# Minibinder mutations against an Erwinia YmfL family protein

The target was a YmfL family putative regulatory protein from an unclassified Erwinia.

Target sequence: MVDIKATVKAMCKELAGGRSAMAAALGMNIDQFNNSLYEKKGCRFFSHSDLELMEDLSGSVLLAEYQAARKGLLAIKIPSPEEMDNVELFNIQMRADAARGLVAQAKLDAEEDGIVDRAELKHVGKQVLNYMKYTAKGLLAWAALHGAQADAIELLTARKVEGYQFAASSPRCE

Starting binder sequence: GKEELKELAKSVADSIKKLKKGDRYLIIVPFNSDSSDSSDSDDDKEFIKFLLDHLYKLAEKGNIIVAPLNF

The two are predicted to dock like this:
């Protein structure tokens, strides 16, 4: 799911002390923070500078990931081989399974209207891209456990580089 | 025109640049033209070309890896 409210919530989860700590860092009490987050009582959502500060404090790049997704790109953090274990792999696979379920749900919702319009196709497409994100991350995590992550990355990029029409085979010197 | 497409591609690439905070990132480019029988817009092909050129330059300098999707 790629929306700005969810992004703010996720940044708060990355910060020790959660929303209360994030609010204090912005010079807000928790009520002011929640009113801005949910746009209650006439409050405006957070400014861009507030969002950047929250990202910095969270120690994450969640705002940048949201901005990339808005432009139709997927940014996938490559799992560190040194930090990967079977528990983390299982968690990634569970998120992939959840994303697959969201694709199915989006299709069912679109079909319920009797007509699948462009907005519904766009929403289904966003869910498919999210599913592809976690599936690719799962491959890279699994490969990391077996010392094959570099080979998996080469496979994903070499095949697709050879298939596109712009600078096809440019990286191949010969 | 063409200069506007270059600015859009640069803007997208600059947004991706922020993702280099010490971690490696795979960037999937899900929009791709694989047909020579033409898209509805030559502007789309030029945008994708300049976007990919900029992304590959970023990949040479840092921790970004580009994966264009071809179907």
């Amino acid at each position: 799911m790629v929306d700005i409210k969810a992004t703010v919530k996720a940044m708060c989860k990355e910060l020790a002390g959660g929303r209360s700590a994030m609010a204090a860092a912005l010079g807000m009490n928790i009520d002011q923070f929640n009113n801005s987050l949910y746009e209650k009582k006439g409050c405006r959502f957070f400014s861009h500078s507030d969002l950047e500060l929250m990202e910095d404090l969270s120690g994450s790049v969640l705002l940048a990931e949201y901005q990339a997704a808005r432009k139709g790109l997927l940014a996938i953090k490559i799992p560190s081989p040194e930090e990967m274990d079977n528990v983390e792999l299982f968690n990634i696979q569970m998120r992939a399974d959840a994303a697959r379920g969201l694709v199915a749900q989006a299709k069912l919702d679109a079909e319920e209207d009797g007509i699948v319009d462009r907005a519904e196709l766009k929403h289904v497409g966003k869910q498919v891209l999210n599913y592809m994100k976690y599936t690719a991350k799962g491959l890279l995590a699994w490969a990391a456990l077996h010392g094959a992550q570099a080979d998996a990355i080469e496979l994903l990029t070499a095949r697709k580089v050879e298939g596109y029409q712009f600078a096809a085979s440019s990286p191949r010197c010969e | 025109g063409k200069e506007e497409l270059k600015e859009l591609a640069k803007s997208v690439a600059d947004s991706i640049k922020k993702l280099k905070k010490g971690d490696r990132y795979l960037i999937i480019v899900p929009f791709n033209s694989d047909s020579s029988d033409s898209s509805d817009s030559d502007d789309d092909k030029e945008f994708i070309k300049f976007l990919l050129d900029h992304l590959y330059k970023l990949a040479e300098k840092g921790n970004i890896i580009v994966a264009p999707l071809n179907f």

All structures and binding outcomes here were predicted by computation, and none was measured.

## 1. Y56N+I65F

The Y56N+I65F variant was predicted to bind more tightly than the starting design and became the reference, the best design so far. In the binder's second strand, I65 had packed against target I153 and T157, whereas F65 contacted I153 and I78. The larger ring plausibly bridged these two hydrophobic residues, although it was not tested alone. Position 56, in the second helix, made no stable contact in either form.

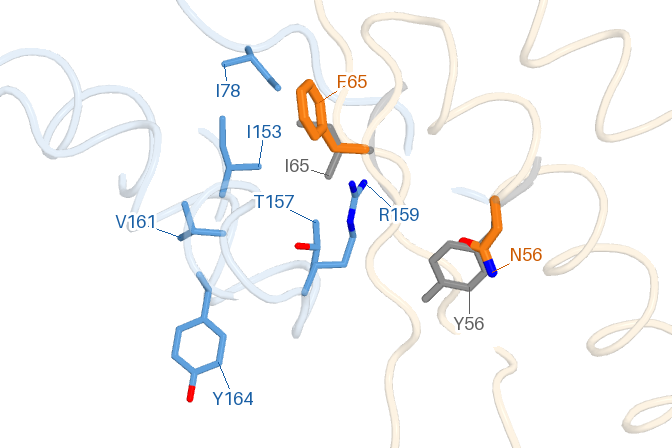
I65F and Y56N with target I78, I153 and T157, showing old side chains in gray, new ones in orange and target residues in blue. Only one of the repeated predictions is pictured each time, with dashes for its possible hydrogen bonds; some don't hold up in repeat predictions, and the text doesn't count them.

## 2. Y25I+F65Y+A67L

With Y25I+F65Y+A67L, predicted binding dropped, and the reference was kept. No reliable pose emerged. Binder Y25, in the first strand, had covered target V61, A75, I76 and K77, a span isoleucine might not match. Y65 also brought a hydroxyl to a nonpolar site, and L67 added bulk where alanine had met target L156.

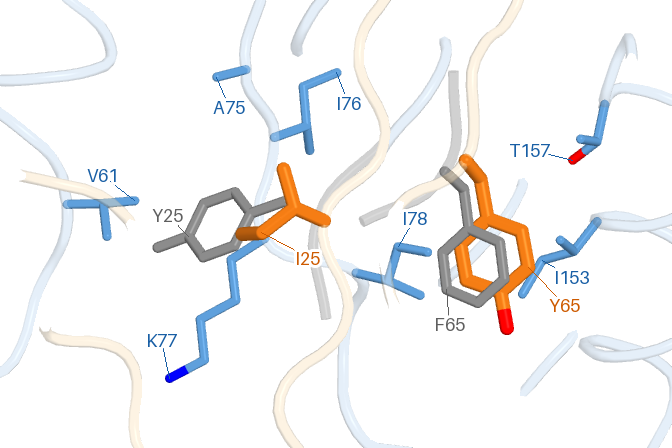
Y25I and F65Y with target V61, A75, I76, K77, I78 and I153.

## 3. K21F+F65D

Once K21F+F65D was introduced, the modeled interaction was severely undermined, and the design was dropped. Its placement was uncertain. Binder loop residue K21 had lacked a stable contact, so the likelier cause was replacing the ring against target I78 and I153 with a charged carboxylate.

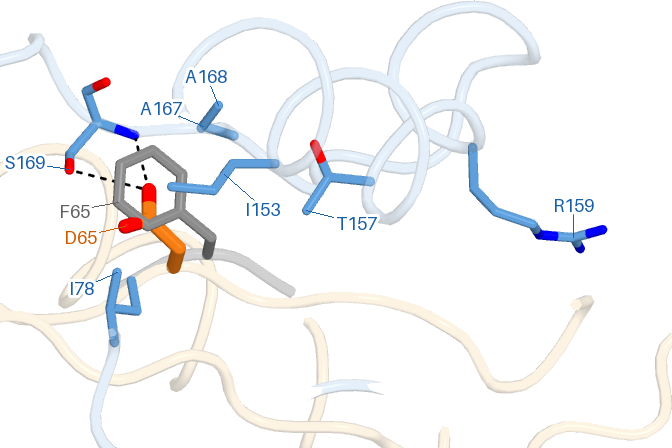
F65D with target I78, I153 and T157.

## 4. L19M+L26Y+F65S

For L19M+L26Y+F65S, predicted binding deteriorated sharply relative to the reference, which stood. The complex could not be modeled reliably. Binder L19, in the first helix, had contacted target V61 and A64, while L26, in the first strand, had packed against I76, I78 and L140. Tyrosine may have crowded that site, and serine offered little to replace F65.

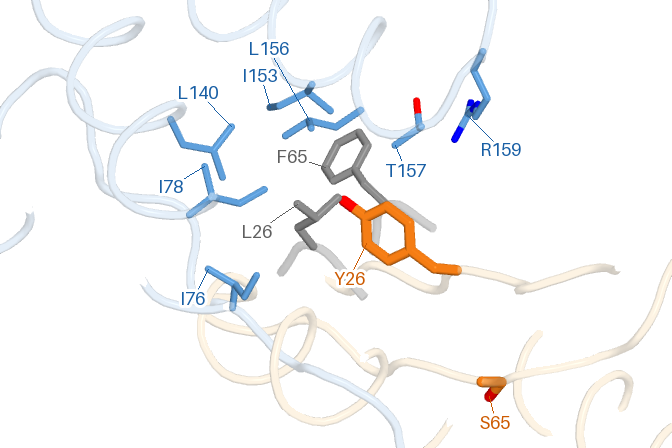
L26Y and F65S, overlaid on the reference pose, with target I76, I78, L140 and I153.

## 5. L26K+L69M

Relative to the reference, L26K+L69M seemed to strongly disfavor complex formation in the model and was discarded. No dependable pose was found. Binder L69 had only grazed target M132, so suspicion fell mainly on lysine, which would carry a charge into the hydrophobic site of L26.

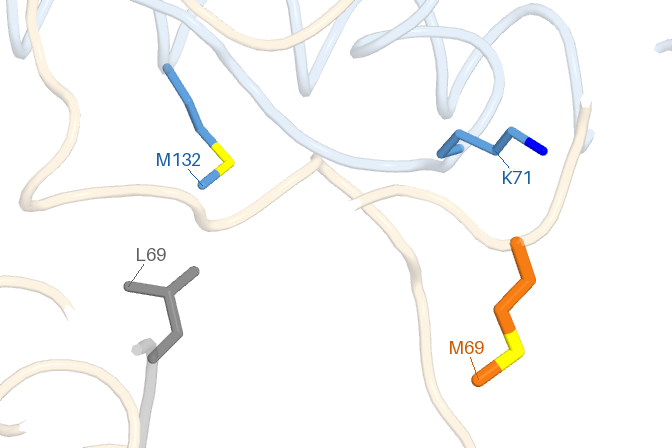
L69M, overlaid on the reference pose, with target K71 and M132.

## 6. Y25H+F31T

The Y25H+F31T variant was expected to bind far less tightly than the reference and was not retained. Its pose was unresolved. The smaller, more polar histidine may have covered target V61 and A75–K77 poorly. Threonine also removed the first-strand ring that had rested on target G72.

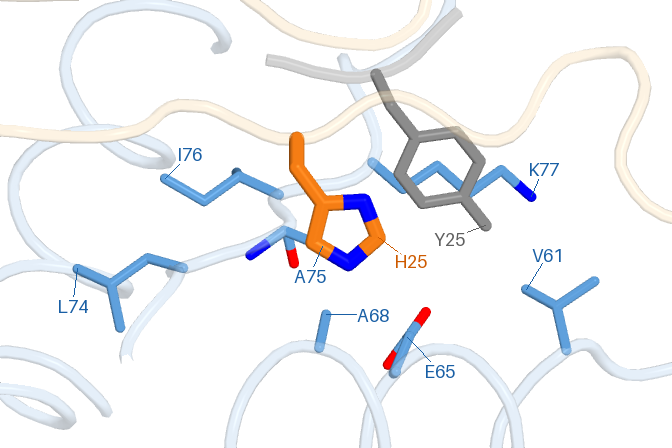
Y25H, overlaid on the reference pose, with target V61, A75, I76 and K77.

## 7. R24E+I28F+V29W

Given R24E+I28F+V29W, predicted binding fell steeply, leaving the reference in place. No trustworthy complex was obtained. Binder R24 had hydrogen-bonded to target Q149 and the I78 backbone. I28 had paired with the target L74 backbone and packed against L74 and I76, while V29 touched L73. Charge reversal or the two bulky rings could have disturbed this strand pairing.

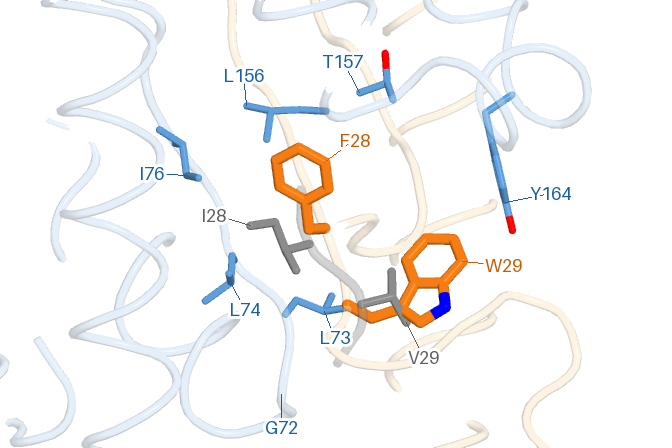
I28F and V29W with target L73, L74 and I76.

## 8. V12T+P68V

Once V12T+P68V was made, the predicted interaction was strengthened, and this design became the reference. In the first helix, T12 kept valine's contacts with target K71 and L73. Binder position 68 remained peripheral, brushing target R159 and K160 instead of T157. Binder L69 gained packing against target M132, while P30 lost target G72. Replacing proline may have regularized the second strand, but the contacts did not settle the cause.

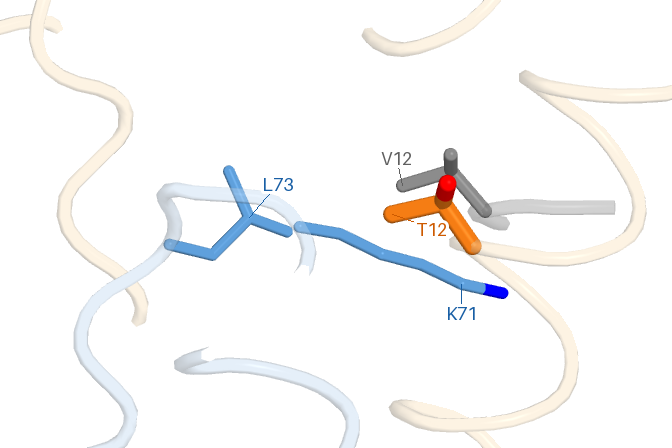
V12T with target K71 and L73.

## 9. Y25T+I27W+I28Y

For Y25T+I27W+I28Y, computed binding deteriorated greatly, and the reference was unchanged. The binder could not be placed with confidence. Threonine removed the Y25 ring and its hydroxyl, in a residue that now hydrogen-bonded to target E65. Large aromatics also replaced binder I27, on target L73 and A75, and I28, possibly overfilling the paired strands.

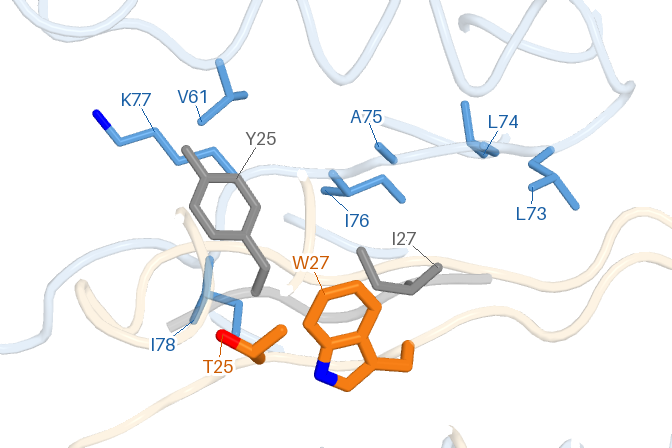
Y25T and I27W with target V61, L73, A75, I76 and K77.

## 10. T12V+F65I

Relative to the reference, T12V+F65I appeared to strongly disfavor the predicted complex, so neither reversion was kept. Binder V12 retained target K71 but lost L73, and I65 retained I153 but lost I78. Binder L26 and L69 also lost target L140 and M132, respectively, despite new contacts from L8 and P30. At least one of T12 and F65 therefore seemed to matter.

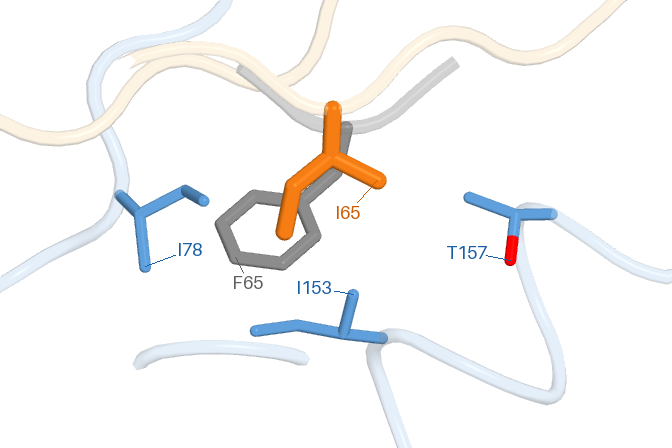
F65I with target I78, I153 and T157.

## 11. S15I+K61Q+N63G

The S15I+K61Q+N63G variant was predicted to bind more tightly and replaced the reference. In the first helix, S15 had only skimmed the target, whereas I15 packed against A64, Q67, A68 and K71. Filling this helical surface with a nonpolar side chain probably outweighed the contacts lost from binder T12 to target L73 and binder F71 to target M132. Binder positions 61 and 63 had no stable contacts, though indirect effects remained possible.

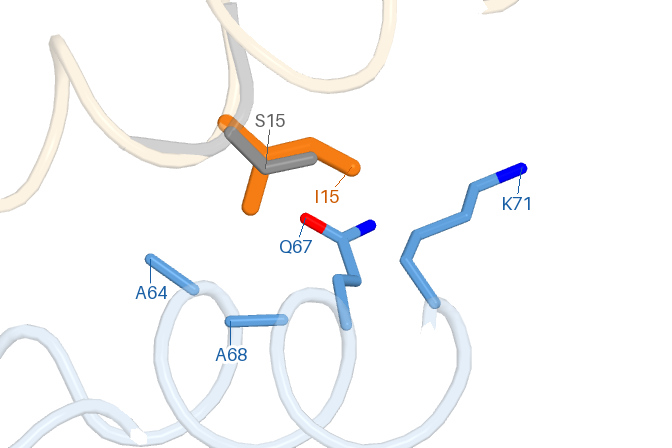
S15I with target A64, Q67, A68 and K71.

## 12. F31Y+I48F+K49E

With F31Y+I48F+K49E, predicted binding stayed about level, and the reference was retained. Neither binder position 31 nor second-helix positions 48 and 49 engaged the target steadily before or after, which probably explained the tolerance.

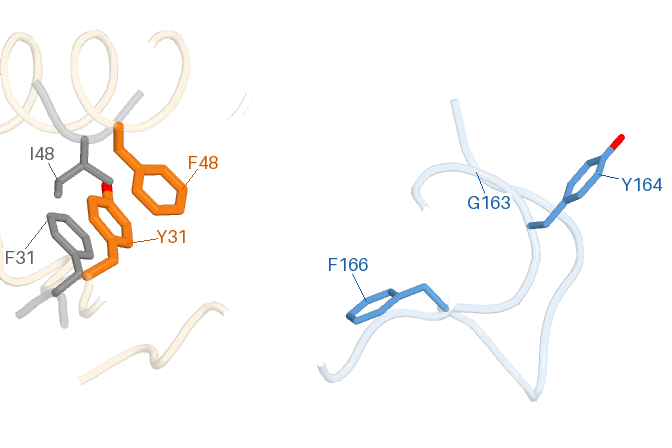
F31Y and I48F with target G163, Y164 and F166.

## 13. D42N+F65L+A67V

Once D42N+F65L+A67V was introduced, the modeled interaction was weakened, and the design was set aside. Like isoleucine, binder L65 reached target I153 but not I78, again suggesting a role for the ring. V67 packed more fully against target L156 and T157, and binder F71 regained target M132, but I27 lost target L73. Binder position 42 remained without stable contacts.

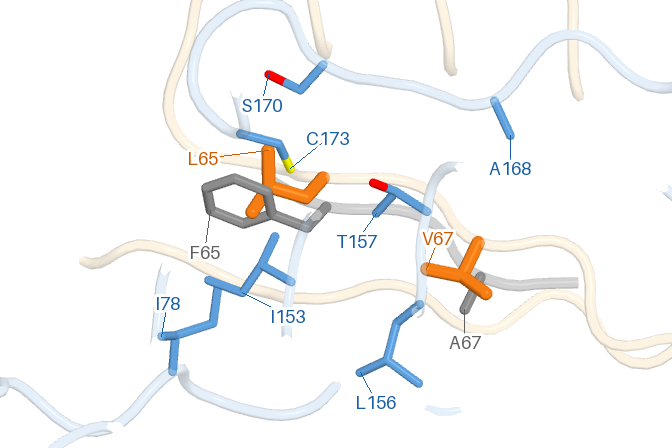
F65L and A67V with target I78, I153, L156 and T157.

## 14. L26K+K49R

For L26K+K49R, predicted binding deteriorated markedly, so the reference stood. No credible pose emerged. K49R was a conservative change at a noncontacting binder position, which again implicated a charge placed against target I76, I78 and L140.

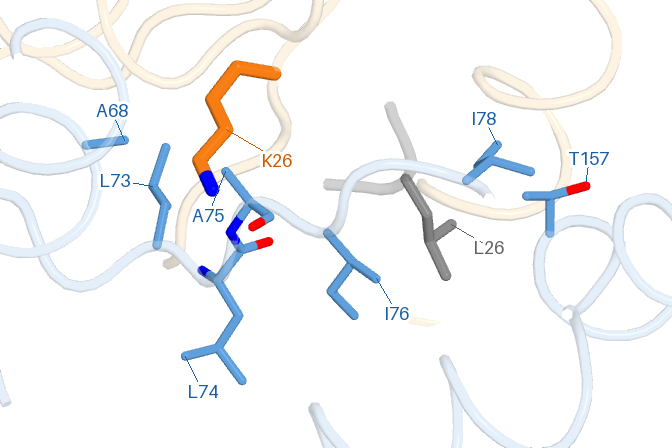
L26K, overlaid on the reference pose, with target I76 and I78.

## 15. L26I+V66Y+V68I

Relative to the reference, L26I+V66Y+V68I seemed to leave predicted complex formation largely unaffected and was not adopted. Binder I26 kept the backbone hydrogen bond to target I76 but exchanged packing on that residue for I153, L156 and T157. Y66 added packing and a backbone hydrogen bond with target A158, while I68 made no stable contact. Losses may have offset these gains, as binder I28 left target I76, and P30 and L51 left target L73.

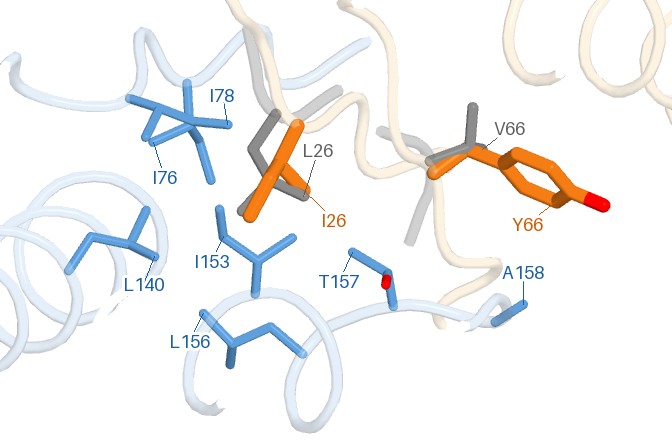
L26I and V66Y with target I76, I78, L140, I153, T157 and A158.

## 16. F31Y+V68F

The F31Y+V68F variant was expected to bind less tightly than the reference and was not carried forward. Binder Y31 again made no stable contact, and its tolerance in design 12 pointed toward V68F. Yet F68 packed against target R159 and F166, where valine had only brushed R159 and V161, so the contacts did not explain the decline.

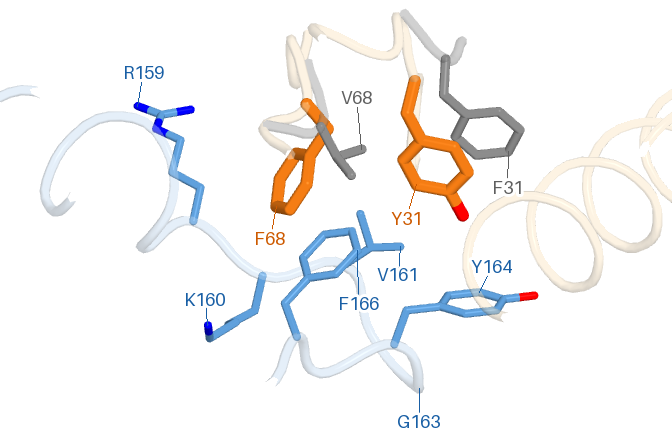
V68F and F31Y with target R159, V161, Y164 and F166.

## 17. I15L+D23S+P30H

Given I15L+D23S+P30H, predicted binding dropped, and the reference remained. Binder L15 touched only target Q67, suggesting a poorer fit than the β-branched isoleucine. In the loop, S23 still contacted target K77 but could not keep aspartate's salt bridge. Binder H30 traded target L73 for packing and a backbone hydrogen bond with G72.

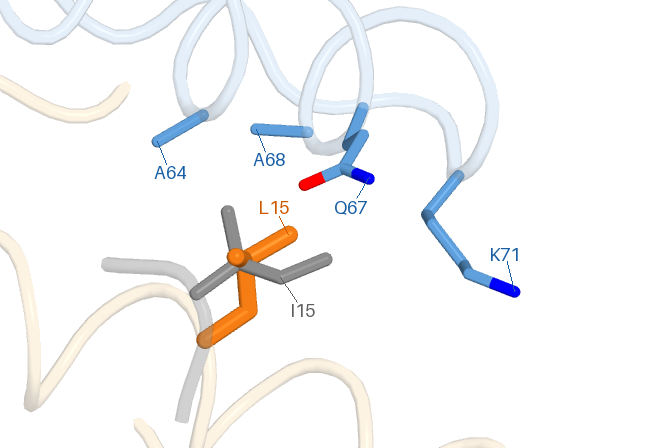
I15L with target A64, Q67, A68 and K71.

## 18. L19I+L26I+L69V

Once L19I+L26I+L69V was made, the predicted interaction was greatly undermined, and the reference was kept. Binder I19 lost target V61 and A64, and the shorter V69 lost M132. I26 shifted its packing from target I76 to T157, while binder Y25 lost packing on target E65. Because design 15 had accommodated L26I, positions 19 and 69 were the likelier causes, although different partners prevented a clean comparison.

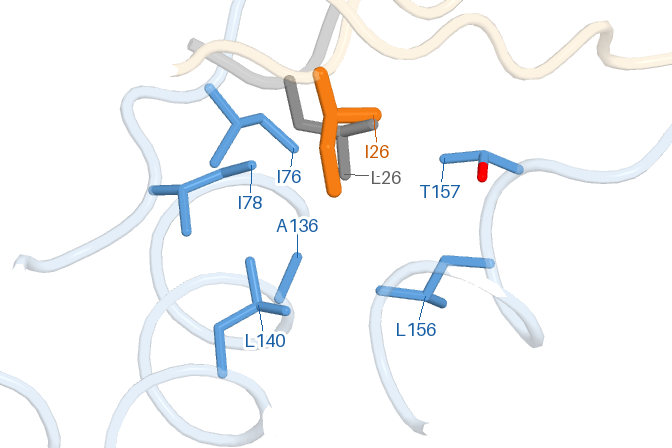
L26I with target I76, I78, L140 and T157.

## Final design and target preferences

Design 11 was the best overall, carrying V12T+S15I+Y56N+K61Q+N63G+I65F+P68V. It was predicted to bind far better than the starting design, with a confidently modeled interface.

Final binder sequence: GKEELKELAKSTADIIKKLKKGDRYLIIVPFNSDSSDSSDSDDDKEFIKFLLDHLNKLAEQGGIFVAVLNF

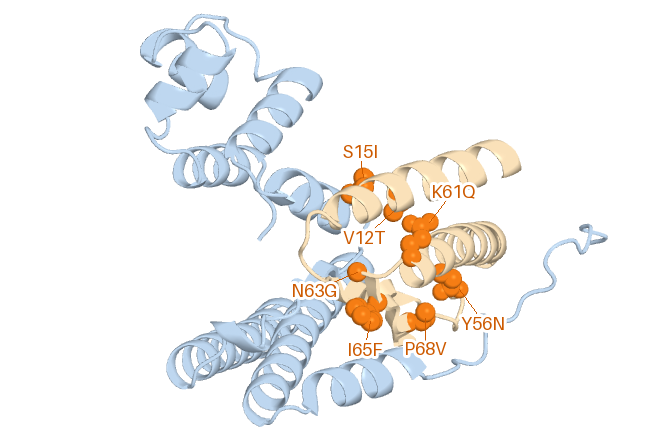
The final complex, with the target in pale blue, the binder in pale orange and side chains differing from the start as orange spheres.

The predictions favored a binder strand paired with target L74–I78 through the backbones of R24, L26 and I28. Along it, they favored tyrosine at 25, spanning target V61, E65 and A75–K77, and aliphatic residues at 26–29. Beside it, phenylalanine at 65 bridged target I78 and I153, and leucine at 69 reached M132. The binder's first helix did best with threonine at 12, isoleucine at 15 and leucine at 19, covering the target helix from V61 to K71. Binder D23 and K18 supplied salt bridges to target K77 and E52.

Because mutations were always combined, individual preferences remained inferences. The predictions argued against charge at 26 or 65, smaller residues at 25 or 65, and bulky aromatics at 26–29 or 68. Binder positions 31, 48 and 49, without stable target contacts, appeared more permissive.